Side-chain substitutions in a minibinder against a putative zinc ribbon protein

The target is a putative zinc ribbon domain-containing protein, or possibly one domain of it. Its site combines helices and loops, and is rich in methionine, cysteine and aromatic side chains.

Target sequence: MGCNRFCQSCAMPMPDDSVLGTDRDGSVNSDYCRYCYDKGEFLHDVSMEEFIDMCSEFGEQAGMTNEQMREHCSKVFPTLKRWKK

The starting design is a 69-residue minibinder: SEKARRRLLRKKLMKLMAVAIMQAMLKDELANHGGSMSGGRVANIRSQIERFQRLIIRLMAEIDALAAQ

The two are predicted to dock like this:
């Protein structure tokens, strides 16, 4: 069907192991992409709200308003493993 | 400078993530509402998905090259 695996930090699709991050021992981690997670640590030491702000700034480069991107991320990110309570 | 390189890398990473999120939203729109859309709208959304795929591939390559410096 389509990609069924999404980064639990930024919601980026992860269709194969080339985009996976790594745990402390260097083995792949299937929960997070390599742009968020490396060697057992998150590369962006920010709150969920700060991360949503950062992502929303680029909405217009992807054909939506920054407000629309913020609204989407605000709906999705709280459901992701990194941010879920 | 190293400071400038890190700033550029962060900017490209954020752009990659934003574009990937948008592509996923468009794919979801087709999956959830494609049956009620006009054929022209469906074709436009598919074209945007393909354009974003090429951009994602390019950004990943640029990030890898920049990170290797």
């Amino acid at each position: 069907m389509g990609c069924n695996r999404f980064c639990q930090s930024c919601a980026m699709p992860m269709p194969d192991d080339s985009v996976l991050g790594t745990d402390r021992d260097g083995s792949v981690n299937s929960d997070y992409c390599r742009y968020c997670y490396d060697k057992g640590e998150f590369l962006h030491d920010v709150s969920m709200e700060e991360f949503i702000d950062m992502c929303s700034e680029f909405g217009e480069q992807a054909g939506m308003t920054n407000e629309q991107m913020r609204e989407h991320c605000s709906k999705v990110f709280p459901t992701l493993k990194r941010w879920k309570k | 400078s190293e400071k400038a390189r890190r700033r550029l890398l962060r900017k490209k990473l954020m752009k990659l993530m934003a574009v990937a999120i948008m592509q996923a939203m468009l794919k979801d729109e087709l999956a959830n509402h494609g049956g009620s859309m006009s054929g022209g709208r469906v074709a436009n959304i598919r074209s945007q998905i393909e354009r974003f795929q090429r951009l994602i591939i390019r950004l990943m390559a640029e990030i890898d090259a920049l990170a290797a410096q």

The binder meets the site with two helices. All structures and binding outcomes here are computed predictions, with no measured affinities behind them. Substitutions are always in the binder, and each mutant is built from and compared with the incumbent, the best design so far.

1. What happens on changing Met14 to Tyr, Met25 to Gln and Met60 to Phe? Result: the modelled interaction gets weaker, and the starting design stays. In its first helix, Met14 rests on target Met54, Cys55 and Phe58, and Met25 on target Met64 and His72, while Met60 in the second helix only grazes the site. The mutant cannot be placed reliably, so its contacts offer no explanation.

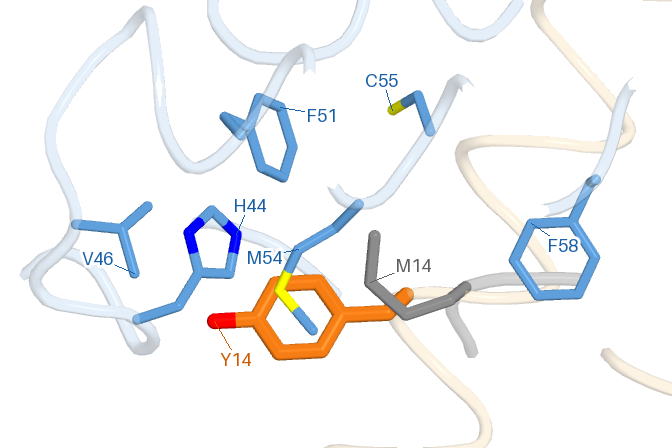
Met14 to Tyr near target Met54, Cys55 and Phe58, with the old side chain gray, the new one orange and target residues blue. Here and below, any dashes link polar atoms that lie close in one sampled model; some don't hold up in repeat predictions, and the text doesn't count them.

2. How does the first helix respond to Met14 to Phe, Lys15 to Met and Met17 to Phe? Result: a much stronger modelled interaction makes this the incumbent. Phe14 trades target Phe58 for His44 and Phe51, while Phe17 keeps target Cys10 and Phe51 and adds Tyr35, Cys36 and His44. Met15 retains target Phe58 but loses Gln61. The rings plausibly fill this aromatic, sulfur-rich patch better than methionines, although no substitution is tested alone.

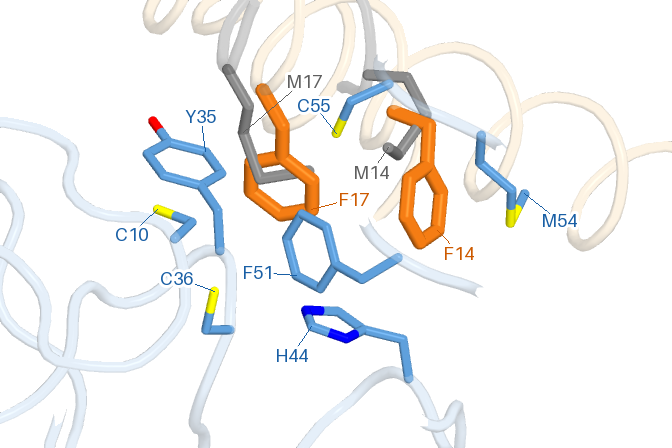
Met14 to Phe and Met17 to Phe among target Cys10, Tyr35, His44, Phe51 and Met54.

3. What about Phe14 to Leu with Met25 to Phe? Result: the modelled interaction weakens, so neither is kept. Leu14 touches target Met54 and Phe58 but gives up His44, Phe51 and Cys55. Phe25 keeps target Met64 and His72 while losing Gln68. Leucine may be too small to replace the ring at position 14.

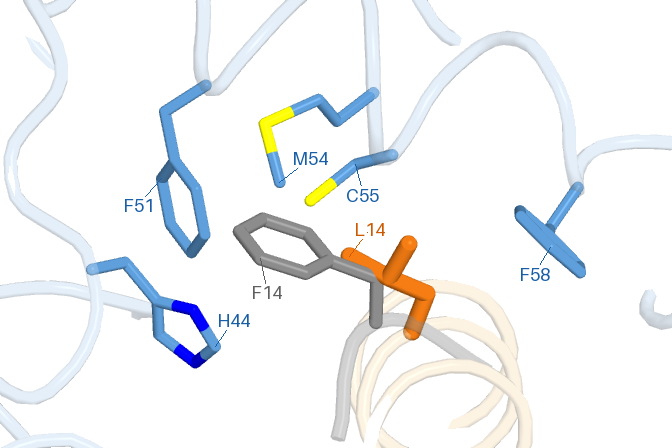
Phe14 to Leu beside target His44, Phe51, Met54, Cys55 and Phe58.

4. Where do Phe17 to Met and Ala18 to Val lead? Result: to a much weaker modelled interaction, and the incumbent stands. No dependable bound structure emerges. In the incumbent, Phe17 spans target loops and helical Phe51, and Ala18 sits against target Cys55 and Phe58, so either losing the ring or crowding its neighbour could be responsible.

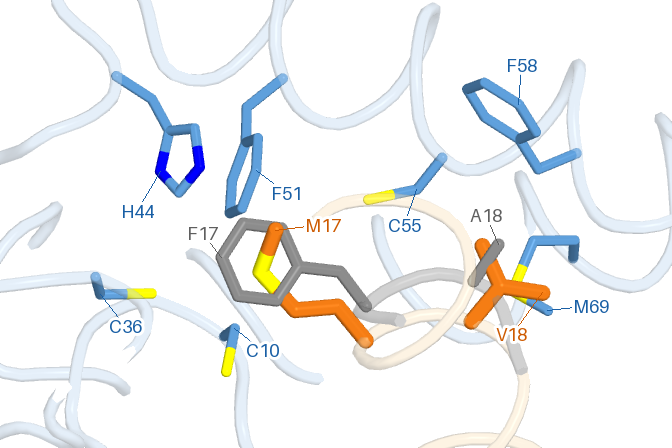
Phe17 to Met and Ala18 to Val near target Cys10, Phe51, Cys55 and Phe58.

5. What is the effect of Leu13 to Val, Phe14 to Tyr and Asp64 to Gly? Result: the modelled interaction holds about level, and the incumbent remains. Val13 still touches target Tyr35. Tyr14 occupies the same patch as phenylalanine and hydrogen bonds to target His44, while Gly64 loses the salt bridge to target Arg34. Gains and losses may cancel, or each may be small.

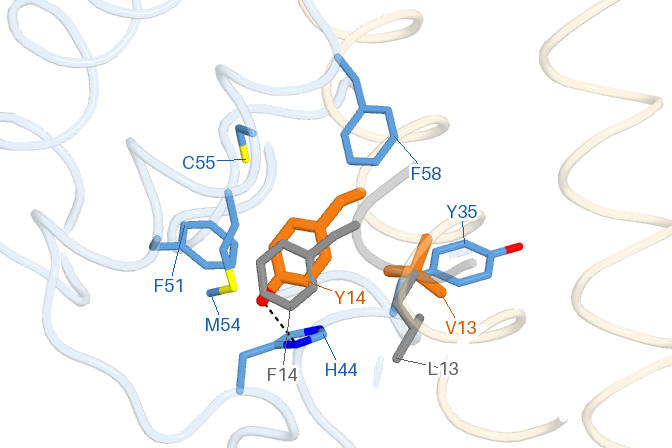
Phe14 to Tyr and Leu13 to Val with target Tyr35, His44, Phe51 and Phe58.

6. How does Phe14 to Leu fare alongside Met60 to Trp? Result: the modelled interaction gets much weaker, and the mutant is dropped. Its position on the target is too uncertain to read contacts from. It lacks the Phe14 ring, as mutant 3 does, and tryptophan may be too bulky where Met60 lies against target Met12 and Tyr35.

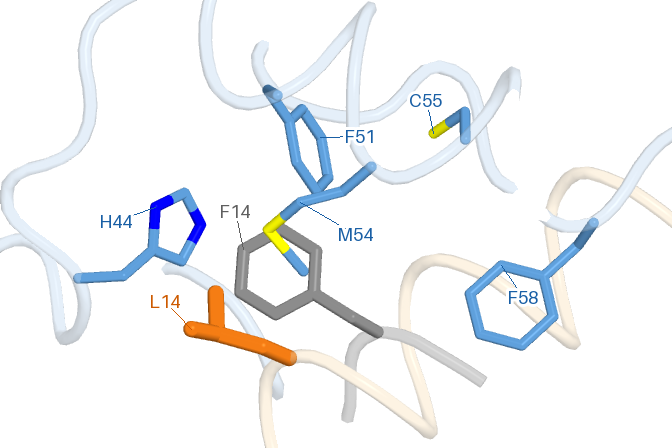
Phe14 to Leu shown with target His44, Phe51, Met54, Cys55 and Phe58.

7. What follows from Met15 to Lys and Phe52 to Lys? Result: the modelled interaction becomes much stronger, and both lysines carry forward. The restored Lys15 lies along target Phe58, as methionine does, but also hydrogen bonds to target Gln61. In the second helix, Lys52 replaces a nonpolar contact with target Ala62 by a hydrogen bond to its backbone. A long chain with a polar tip seems to suit this edge, though the credit cannot be divided.

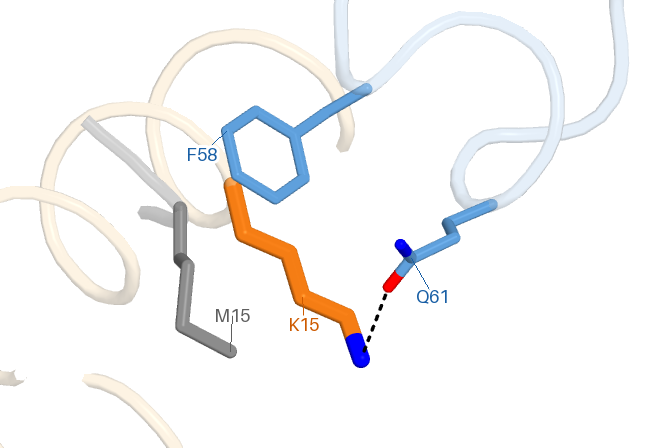
Met15 to Lys beside target Phe58 and Gln61.

8. And Leu13 to Ile with Met22 to Arg? Result: this pair strengthens the modelled interaction and joins the incumbent. Ile13 touches target Tyr35 and His44 just as leucine does. Arg22 stays against target Ala62 and Met64 but loses Gly63. These contacts do not explain the gain.

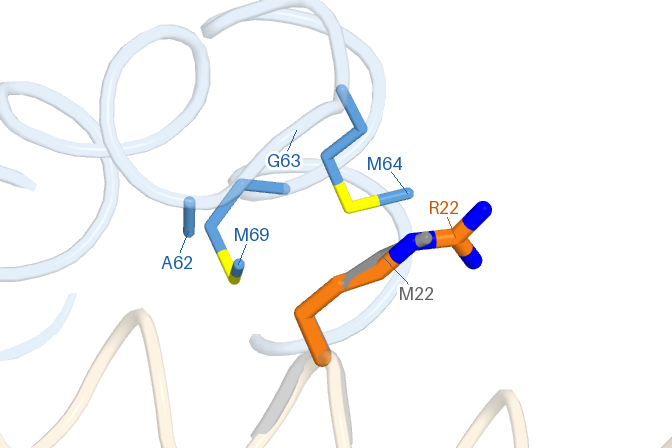
Met22 to Arg near target Ala62, Gly63, Met64 and Met69.

9. What do Met25 to Leu and Asp64 to Glu bring? Result: little change in the modelled interaction, so the incumbent stays. Leu25 covers target Met64 and His72 as methionine does, whereas Glu64 fails to hold the salt bridge to target Arg34. Together with mutant 5, this suggests that the bridge is dispensable.

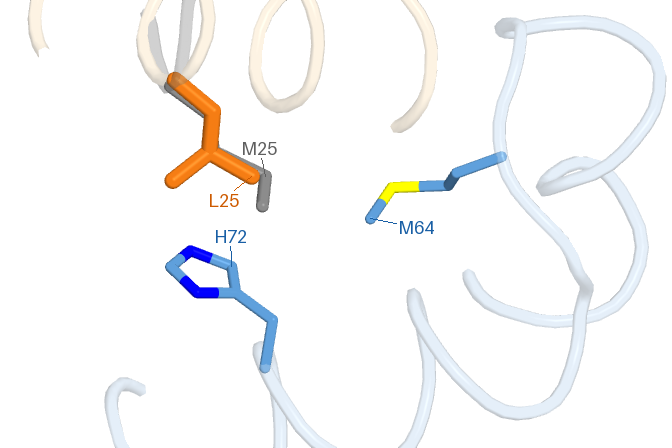
Met25 to Leu against target Met64 and His72.

10. How do Ala18 to Tyr, Met60 to Gln and Asp64 to Met compare? Result: the modelled interaction is much weaker, and none is retained. Tyr18 reaches beyond target Phe58 to Ser56 and Met69, and hydrogen bonds to the target's Gly59 backbone. However, Gln60 only brushes the surface, Met64 forms no salt bridge, and binder Lys15, Val19 and Ile21 each lose contact with a partner. The large ring may unseat the first helix.

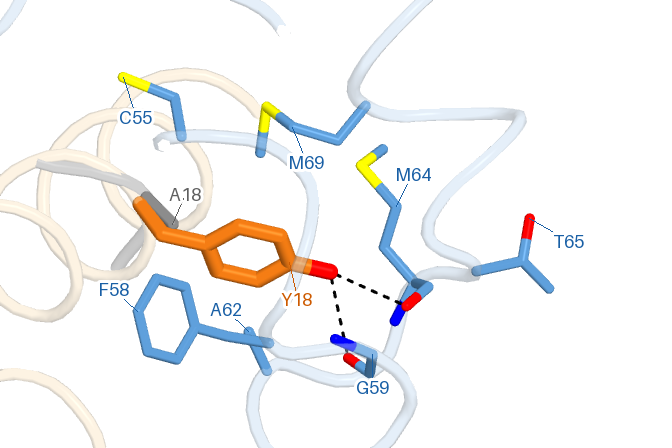
Ala18 to Tyr among target Phe58, Gly59, Ala62 and Met69.

11. What comes of Leu16 to Tyr and Ile21 to Tyr? Result: a weaker modelled interaction leaves the incumbent in place. Tyr16 keeps target Met12 and Tyr35. Tyr21 retains target Met69 and Phe77, spreads to neighbours including His72 and Cys73, and hydrogen bonds to the target's Cys10 backbone. Meanwhile binder Ala24 and Met60 lose contacts, so the added bulk may disturb the fit elsewhere.

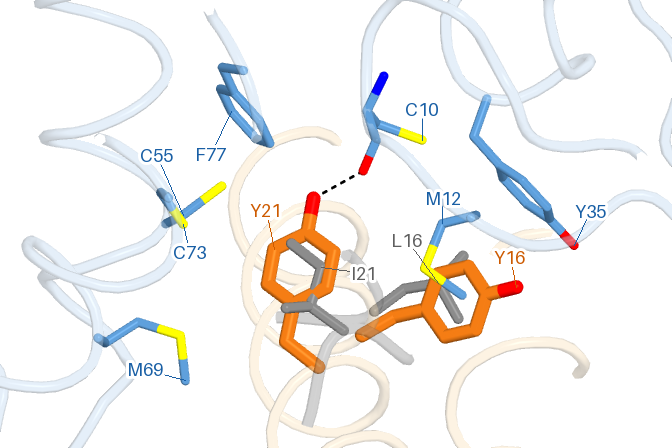
Ile21 to Tyr and Leu16 to Tyr with target Cys10, Met12, Tyr35, Met69 and Phe77.

12. What if the substitutions are Lys11 to Arg, Ser36 to Gln and Met60 to Arg? Result: the modelled interaction is about the same, and nothing carries forward. Arg11 adds a salt bridge to target Glu57, and binder position 36 still makes no lasting contact. Arg60 leaves target Met12 and hydrogen bonds to target Ser18 and Tyr35, but repulsion from nearby target Arg34 may offset the new bonds.

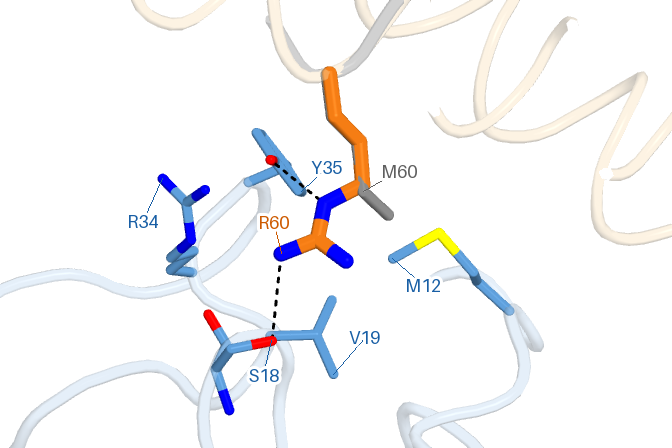
Met60 to Arg near target Met12, Ser18, Val19, Arg34 and Tyr35.

13. How does the binder take Ile13 to Leu, Phe17 to Val and Met60 to Ala? Result: its modelled interaction gets weaker, so the incumbent holds. Phe17 touches target Cys10, Tyr35, Cys36, Phe51 and Cys55, of which Val17 reaches only Cys10. Leu13 loses target His44, and Ala60 scarcely meets the surface. Lost hydrophobic packing is the likely cost.

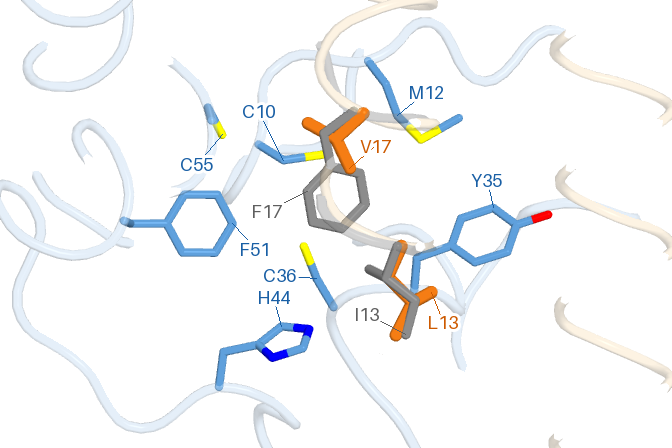
Phe17 to Val and Ile13 to Leu among target Cys10, Tyr35, Cys36, His44 and Phe51.

14. What happens with Lys15 to Met and Arg22 to Pro? Result: the pair weakens the modelled interaction and is set aside. Met15 still touches target Phe58 and Gln61 but cannot supply lysine's hydrogen bond. Pro22 keeps target Ala62 and Met64 and adds Met69, yet proline lacks a backbone amide hydrogen and may distort the helix.

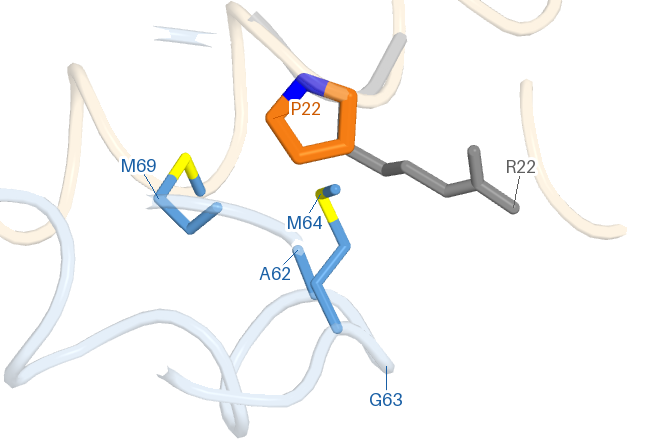
Arg22 to Pro beside target Ala62, Gly63, Met64 and Met69.

15. Where do Lys11 to Arg and Val19 to Ile leave the design? Result: the modelled interaction is essentially unchanged, and the incumbent stays. Ile19 rests on target Ala62 as valine does. Arg11 keeps target Phe58 and again pairs with target Glu57, with no evident benefit, perhaps because water competes for both charges.

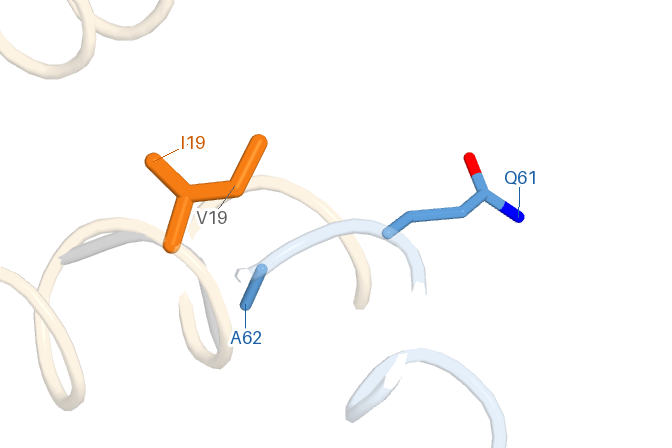
Val19 to Ile next to target Gln61 and Ala62.

16. What about Lys15 to Leu, Leu16 to Lys and Met25 to Arg? Result: the modelled interaction gets much weaker, and all are discarded. Each side chain keeps its neighbours, but the chemistry differs. Leu15 cannot hydrogen bond to target Gln61, Lys16 brings charge to target Met12 and Tyr35, and Arg25 brings it to target Met64 and His72. Charge on these largely nonpolar patches is probably costly, and binder Ala20, Ala24 and Met60 also lose contacts.

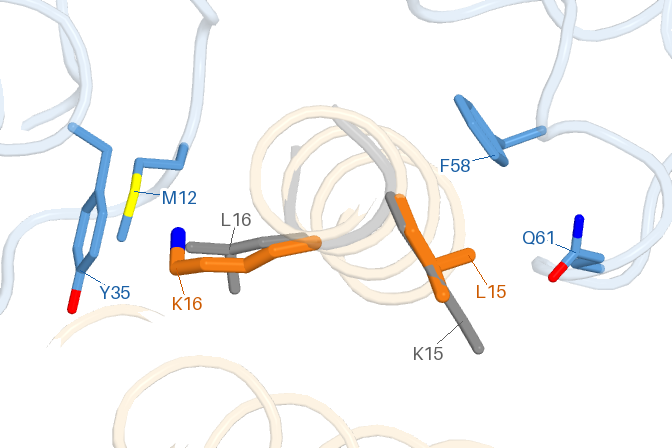
Lys15 to Leu and Leu16 to Lys with target Met12, Tyr35, Phe58 and Gln61.

17. How do Phe14 to Met, Ile63 to Thr and Asp64 to Glu fare? Result: the modelled interaction is weaker, and the incumbent is kept. Met14 covers most of the ring's patch but loses target Cys55, and Thr63 offers target Tyr35 less nonpolar surface than isoleucine. Glu64 here keeps the salt bridge to target Arg34 and hydrogen bonds to target Tyr35, apparently without compensating.

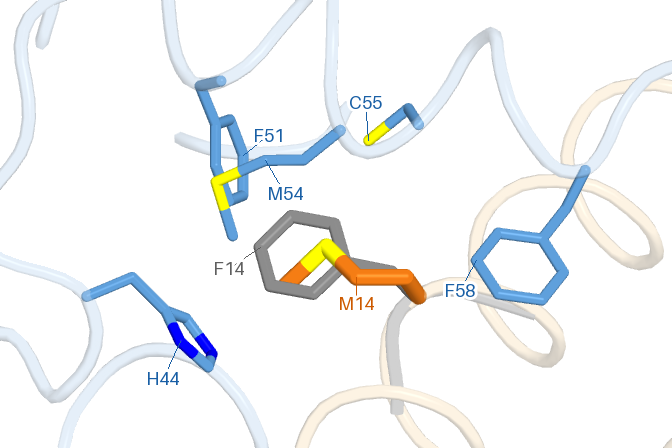
Phe14 to Met among target His44, Phe51, Met54, Cys55 and Phe58.

The best design overall is mutant 8, with a much stronger modelled interaction than the start. It carries Leu13 to Ile, Met14 to Phe, Met17 to Phe, Met22 to Arg and Phe52 to Lys.

Final sequence: SEKARRRLLRKKIFKLFAVAIRQAMLKDELANHGGSMSGGRVANIRSQIERKQRLIIRLMAEIDALAAQ

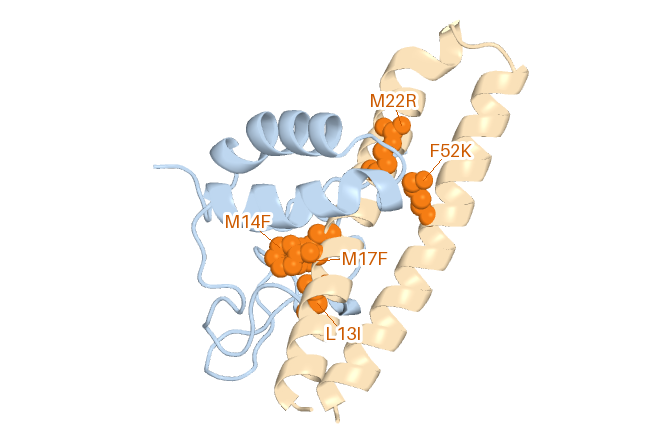
The whole final complex, with the target pale blue, the binder pale orange and side chains that differ from the start as orange spheres.

Because the substitutions come in groups, preferences at single positions are inferences. The predictions favor a first helix anchored by aromatic rings at binder positions 14 and 17. Phe14, for which tyrosine appears tolerable, covers target His44, Phe51, Met54, Cys55 and Phe58, while Phe17 extends that packing to target Cys10, Tyr35 and Cys36. Around them, the predictions favor medium-sized nonpolar side chains at binder positions 13, 16, 21, 25 and 60, and a small one at 18.

Along target Gln61 to Met64, they favor long side chains with polar tips: binder Lys15 and Lys52 for their hydrogen bonds, with Arg22 alongside. Salt bridges from binder positions 11 and 64 show no clear predicted benefit. The changes to avoid, on these predictions, are shrinking either aromatic anchor, adding bulk at 18 or 21, placing charge at 16 or 25, and putting proline at 22.